Target, the inactive LRR receptor-like kinase BIR2 from oak (Quercus): MAHGTRLAIALVHIFTWSFLYILEMSNGHESDMYCLRSIKESIQDPHNHFKHSWDFSNREEGFFCNFVGVHCEMPDSAVERRISNIDLRSKELKGNFPREIKNCSFLTHLDLSGNELSGTIPSDIFDFLPSLKFLDLSSNNFTGEIPKSVVNCHSLNNLPKAATLGRSQSHSAFYHYRQPKPNDPNL

Starting minibinder, 65 residues: SLLYIRIRTGKNVVVIFARDNGKGKKIKFYEIDDDDDDDEYVFEDLDDDELKEVLEKFLDKVNKK

A model of the two together, with the target as the first chain:
Amino acid sequence: MAHGTRLAIALVHIFTWSFLYILEMSNGHESDMYCLRSIKESIQDPHNHFKHSWDFSNREEGFFCNFVGVHCEMPDSAVERRISNIDLRSKELKGNFPREIKNCSFLTHLDLSGNELSGTIPSDIFDFLPSLKFLDLSSNNFTGEIPKSVVNCHSLNNLPKAATLGRSQSHSAFYHYRQPKPNDPNL
Amino acid sequence: SLLYIRIRTGKNVVVIFARDNGKGKKIKFYEIDDDDDDDEYVFEDLDDDELKEVLEKFLDKVNKK
């Protein structure tokens, strides 16, 4: 009798956790929607370059994929389209870095360059945007340190062996070149 | 796998380009200085621990400026 009761409780817990896990996977739409809504509420767009497009009255799944500056893709590990790109460059935007962007957890490209954003950049930005491959925050009014979390970036996979060779990994290699920086996005 | 990061805070401009081509990780750093000197740093065939160490040392340098 006591053993049957413990088994029933355990099965309920297993089913409950499985159901919550499935719900969380199918709630990517709500997470991405909250991400975008929070950005719209926190960033100032005085010339209305993007906010007119970001209308949340439509609640169909993926409705925001057609917003100005927003692109969606189907990641290999997702069951629905998720936001992959946010491009709001050169829109005269003001305010601080939108920290709620962490809810766009499948984001791979973020371009906020050429605006008037200010304050500091979150030191943990790469911890909450694990899929990020492209980040451009240049030509703004940000201050403070360059985020140290870049060392934890997941964009590069595990890896290859160290070369047996041909390359020194010493501190002297740290000053290998001195050249003007090209403005090439493929750099 | 390709990583591109471009950040400006105050006078510091940092561009980081990294890729993994199956042989190892290659990373380039650019640091733009007020004195018109630009520094480019290139490291090749890094494993993950080496990449992290190189990035940490570079960021410590830039952030202490």
């Amino acid at each position: 009798m006591a053993h049957g009761t413990r088994l029933a409780i355990a099965l309920v817990h297993i089913f409950t956790w499985s159901f919550l896990y499935i719900l969380e996977m199918s709630n990517g739409h709500e997470s991405d929607m909250y991400c975008l809504r929070s950005i719209k509420e926190s960033i100032q767009d005085p010339h209305n370059h993007f906010k007119h497009s970001w209308d949340f009255s439509n609640r169909e799944e993926g409705f925001f994929c057609n917003f100005v500056g927003v692109h969606c893709e189907m990641p290999d590990s997702a069951v629905e389209r998720r936001i992959s790109n946010i491009d709001l460059r050169s829109k005269e935007l003001k305010g601080n870095f939108p920290r709620e962007i962490k809810n766009c957890s499948f984001l791979t490209h973020l371009d906020l360059s050429g605006n008037e954003l200010s304050g500091t950049i979150p030191s943990d930005i790469f911890d909450f945007l694990p899929s990020l491959k492209f980040l451009d925050l240049s030509s703004n009014n940000f201050t403070g340190e360059i985020p140290k979390s870049v060392v934890n970036c997941h964009s590069l996979n595990n890896l290859p062996k160290a070369a047996t060779l041909g390359r020194s990994q010493s501190h002297s290699a740290f000053y290998h070149y001195r050249q003007p920086k090209p403005n090439d996005p493929n750099l | 796998s390709l990583l591109y990061i471009r950040i400006r805070t105050g006078k510091n401009v940092v561009v980081i380009f990294a890729r993994d081509n199956g042989k190892g990780k290659k990373i380039k750093f650019y640091e733009i200085d007020d004195d018109d000197d630009d520094d480019e740093y290139v490291f090749e065939d890094l494993d993950d621990d080496e990449l992290k160490e190189v990035l940490e040392k570079f960021l410590d340098k830039v952030n202490k400026k």

The binder's first strand pairs with the target's backbone from K133 to L137, and the following loop meets the target's F142 to I146. The binder's helix lies against I146, K148 and V151. Residues numbered above 100 are always the target's. All structures and binding outcomes here are computed, and none comes from an experiment.

## Variant 1

Here L3P, G10D and E56L raise predicted binding. D10 keeps glycine's backbone bond to target F142, while adding contact with T143 and a hydrogen bond to the G144 backbone. P3 trades K133 and C153 for L156 and L159, and L56 gives V151 a nonpolar neighbor. Any of these could contribute, and this variant becomes the parent.

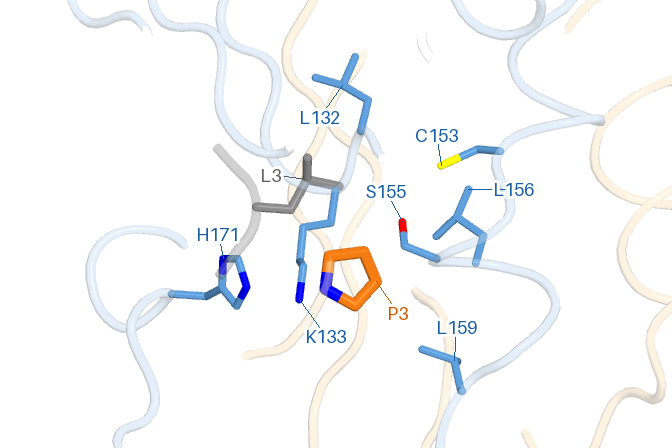
L3P near target K133, S155, L156 and L159, with the old side chain gray, the new one orange and the target blue. Only one of the repeated predictions is pictured each time, with dashes for its possible hydrogen bonds; the text counts only contacts that most of the models share.

## Variant 2

Swapped into the parent, T9N, D10G and R19L severely impair predicted binding. No reliable complex emerges, so the new contacts are unknown. The parent's T9 and D10 both bond to the target's G144 backbone, whereas R19 only grazes R178, making the loop the likelier cause.

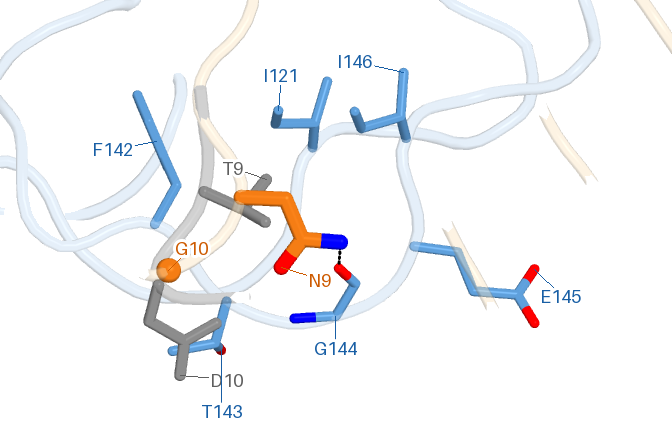
T9N and D10G beside target F142, T143 and G144.

## Variant 3

With P3L, R6K, R8Q and L46W in place, the binder is predicted to far outperform the parent. L46 had no lasting contact, but W46 rests against target L156 and N158 and hydrogen-bonds to both, plausibly anchoring another patch. Q8 adds a bond to the S139 backbone, and L3 regains K133. K6 preserves the strand pairing but loses arginine's salt bridge to D136. The credit cannot be divided, and all four carry forward into the new parent.

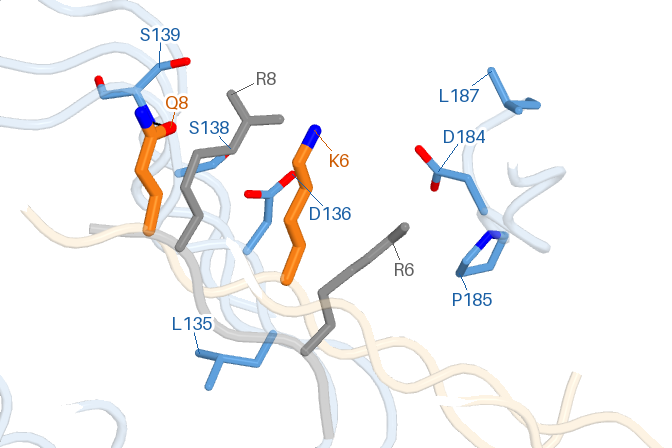
R6K and R8Q near target D136, S138 and S139.

## Variant 4

Predicted binding after I5V, Y30E, W46L and D48S is far worse than the parent's. L46 loses tryptophan's hold on target L156 and N158, perhaps because it is too small. S48 bonds to the L156 and L159 backbone instead of N158. V5 keeps the same neighbors, and position 30 stays off the target.

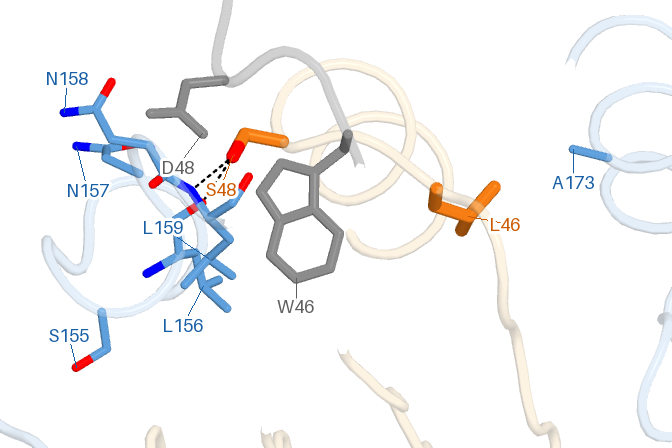
D48S and W46L around target L156, N157, N158 and L159.

## Variant 5

Here K25L, D39S, D45E and N63R lower predicted binding. R63 loses asparagine's bond to the target's I146 backbone and puts positive charge near K148, a likely repulsion. E45 lets go of N158 and S39 of H171, although L25 reaches P160. The parent stays.

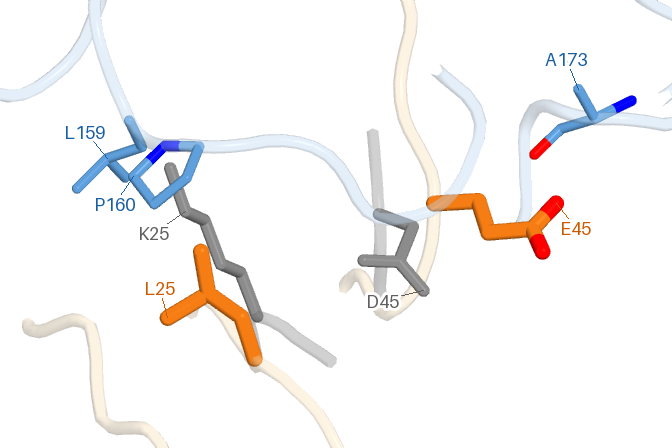
D45E and K25L near target L159, P160 and A173, with the old binder overlaid on the new pose.

## Variant 6

Swapped into the parent, S1K, D38N and N63L sharply weaken modelled binding. L63 still lies against target E145 and I146, but its side chain cannot hydrogen-bond as asparagine's did. N38 meets R178, K1 remains clear of the target, and the binder's W46 slips off L156.

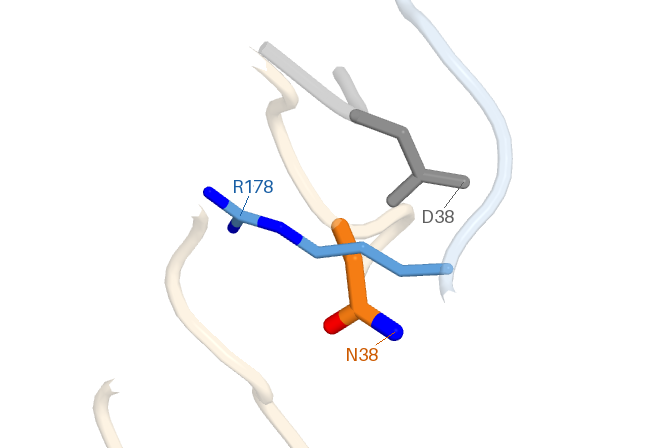
D38N beside target R178, with the old binder overlaid on the new pose.

## Variant 7

With Y4F, D10P, Y30K and W46L in place, the binder falls far below the parent in predicted binding. Proline has no backbone NH to donate, and P10 loses the bonds to target F142 and G144. L46 again loses the L156 patch. F4 keeps the strand pairing but leaves P182, while K30 makes no lasting contact.

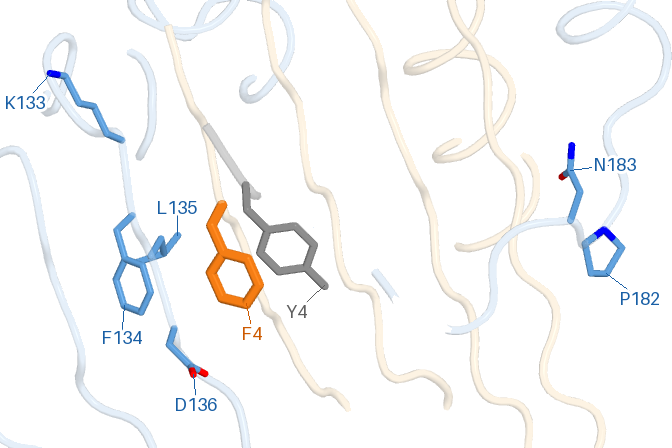
Y4F among target K133, F134, L135 and P182.

## Variant 8

Binding after I5V, Q8H, D39E and D45G is predicted to be worse than the parent's. G45 loses the backbone bond to target N158, possibly by loosening the loop. H8 reproduces glutamine's contacts, and E39 moves from H171 to H176. V5 still meets F126 and L135, though with less bulk to fill that hydrophobic patch.

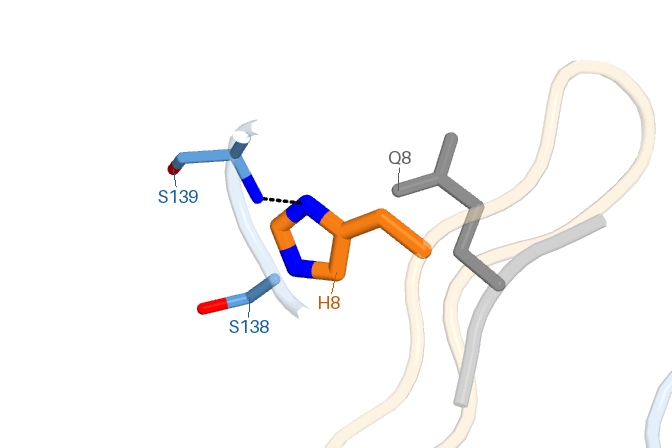
Q8H beside target S138 and S139.

## Variant 9

Here Q8Y, T9G, D10N and F43H greatly lower predicted binding. Positions 8 to 10 lose their hydrogen bonds to target S139, F142 and G144 and now merely skim the surface, a plausible cause. Position 43 has no lasting contact before or after.

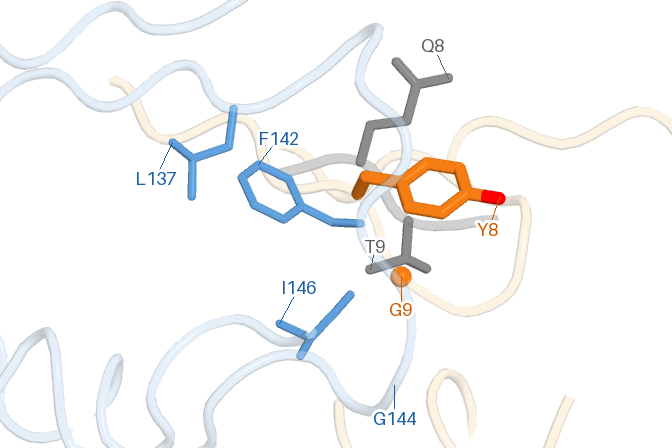
Q8Y and T9G near target L137, F142, G144 and I146, with the old binder overlaid on the new pose.

## Variant 10

Swapped into the parent, V13L, N21L and D38E leave predicted binding about the same. L13 brushes target S138, E38 brushes K181, and L21 stays clear. These positions had little contact to lose, which may explain the tolerance. The parent is kept.

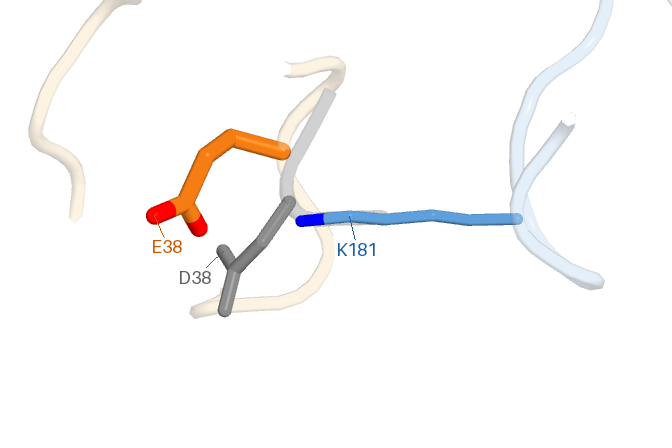
D38E near target K181, with the old binder overlaid on the new pose.

## Variant 11

With I16N, D47R and E50Y in place, the binder is expected to underperform the parent by a wide margin. Polar N16 gives up isoleucine's hydrophobic contact with target V150. R47 and Y50 lose only glancing contacts, but the binder resettles, and its Q8 and W46 lose bonds to S139 and N158.

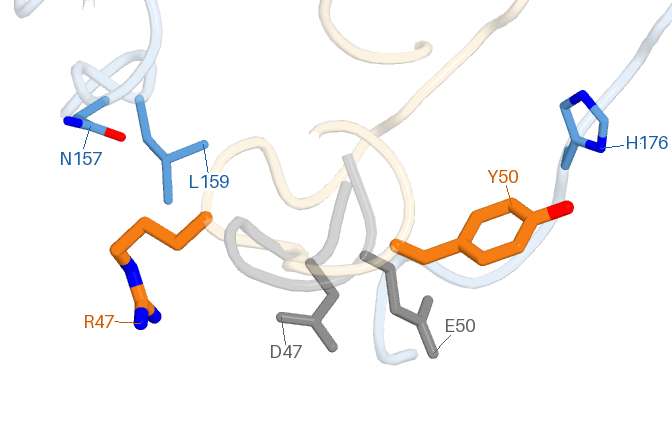
D47R and E50Y with target N157, L159 and H176, the old binder overlaid on the new pose.

## Variant 12

Modelled binding after L2K, L3A, I5V and T9D is much worse than the parent's. A3 and V5 keep their target partners but offer less nonpolar surface, and K2 remains marginal. D9 moves to I146, and both it and D10 lose their bonds to G144. Adjacent negative charges may strain this loop.

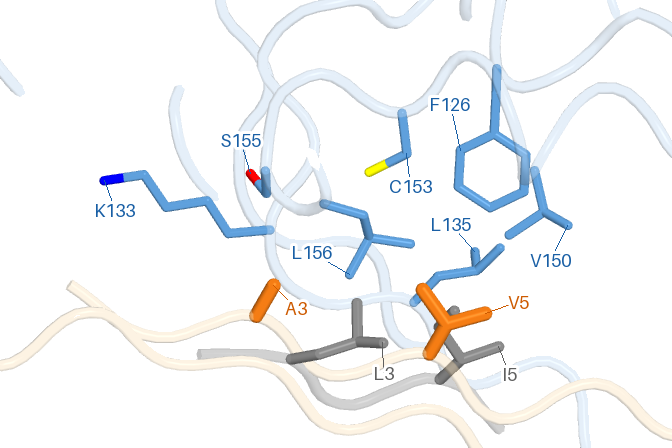
L3A and I5V against target F126, K133, L135, S155 and L156.

## Variant 13

Here L3W, F17S, Y41A and V62W cut predicted binding heavily. W3 adds target C153 and L159, and W62 settles against I146, but A41 leaves H171 and S17 leaves the edge of P182. The binder's I16 and W46 also come off V150 and L156, so the added bulk may displace existing contacts.

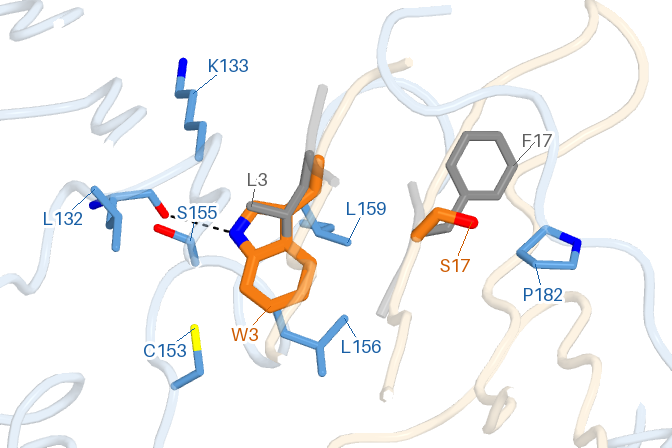
L3W and F17S with target K133, C153, L156, L159 and P182.

## Variant 14

Swapped into the parent, T9Q, I27M, F43N and D49I strongly impair computed binding. Q9 still bonds to target G144 but trades T143 for I146, and D10 loses its own G144 bond. Compact threonine may seat this loop better. M27 presses closer to L156, while N43 and I49 have no lasting contacts.

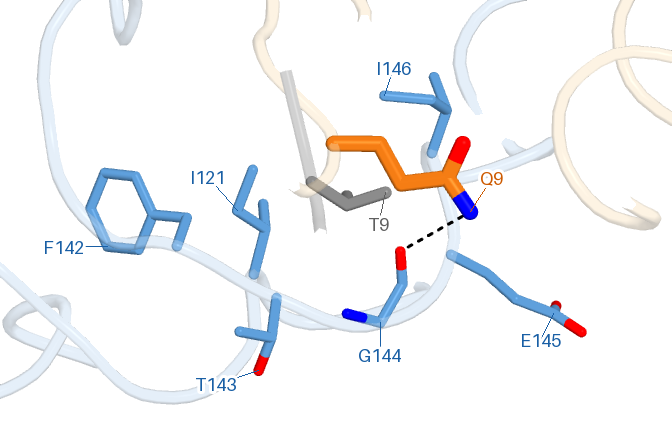
T9Q beside target T143, G144 and I146.

## Variant 15

With E40F, F43E and E44S in place, the binder trails the parent in predicted binding. F40 moves from target Y175 to H176, E43 just reaches F174, and S44 stays clear. These small changes explain little, but the binder's nearby W46 loses L156 and its bond to N158.

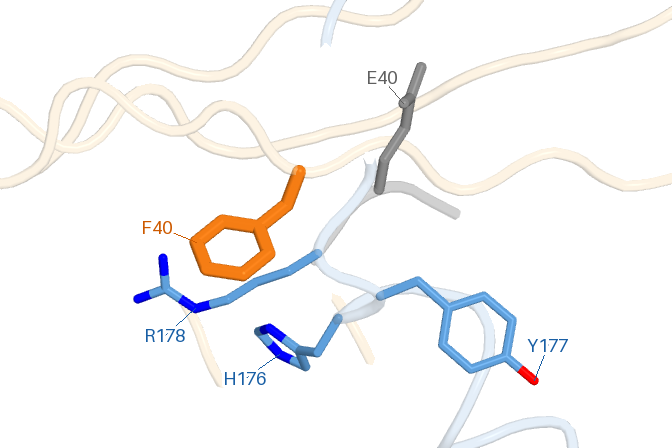
E40F near target H176, Y177 and R178, with the old binder overlaid on the new pose.

## Variant 16

Predicted binding after Y30Q, D45F and D47S is far below the parent's. F45 loses the bond to target N158, as glutamate and glycine did, and the binder's W46 loses its bond to L156. Aspartate may help shape this loop. Q30 and S47 make no lasting contact.

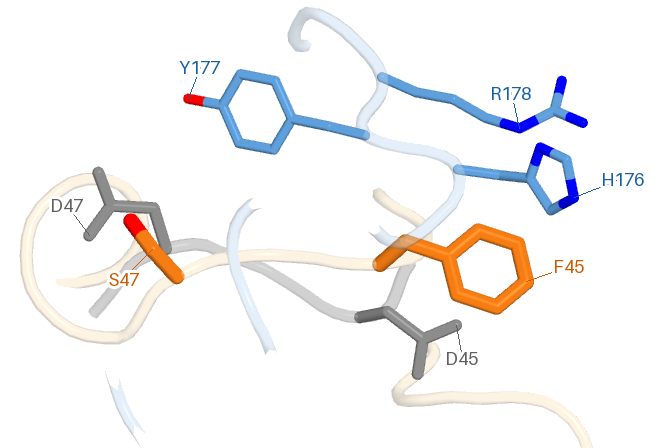
D45F and D47S with target H176, Y177 and R178, the old binder overlaid on the new pose.

## Variant 17

Here K25Q, Y30H and E40P reduce predicted binding. Q25 reaches target P160, P40 retains only a trace of the Y175 contact, and H30 stays away. The binder's W46 again leaves L156, though the replacements' own contacts do not show why.

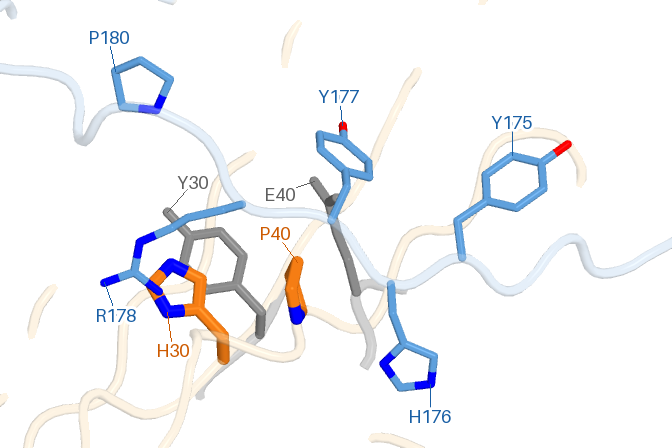
E40P and Y30H with target Y175, H176 and Y177.

## What the predictions favor

The best design is variant 3, which carries R6K, R8Q, G10D, L46W and E56L relative to the start. It has a confidently modelled interface and is predicted to bind far better.

Final sequence: SLLYIKIQTDKNVVVIFARDNGKGKKIKFYEIDDDDDDDEYVFEDWDDDELKEVLLKFLDKVNKK

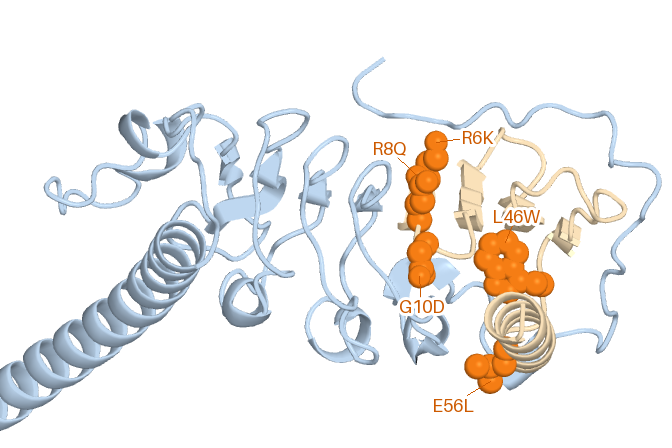
The whole final complex, with the target pale blue, the binder pale orange and side chains that differ from the start as orange spheres.

Every variant combines replacements, so single-position preferences are inferences. The predictions favor a strand that pairs with target K133 to L137 through binder positions 4 and 6, with full-sized aliphatic side chains at 3, 5 and 7. Next comes a polar stretch, Q8, T9 and D10, that hydrogen-bonds to the target backbone at S139, F142 and G144.

At target L156 to N158, they favor a large aromatic, W46, flanked by D45 and D48. Nonpolar residues at binder positions 14, 16, 55, 56 and 59 cover target I146, K148, V150 and V151, while D60 pairs with K148 and N63 bonds to the I146 backbone.

They argue against replacing T9 or D45, putting proline at 10, shrinking I5 or W46, making 16 polar, or placing positive charge near target K148. Above all, watch W46, whose contacts often slip in weaker-predicted variants even when the replacements lie elsewhere.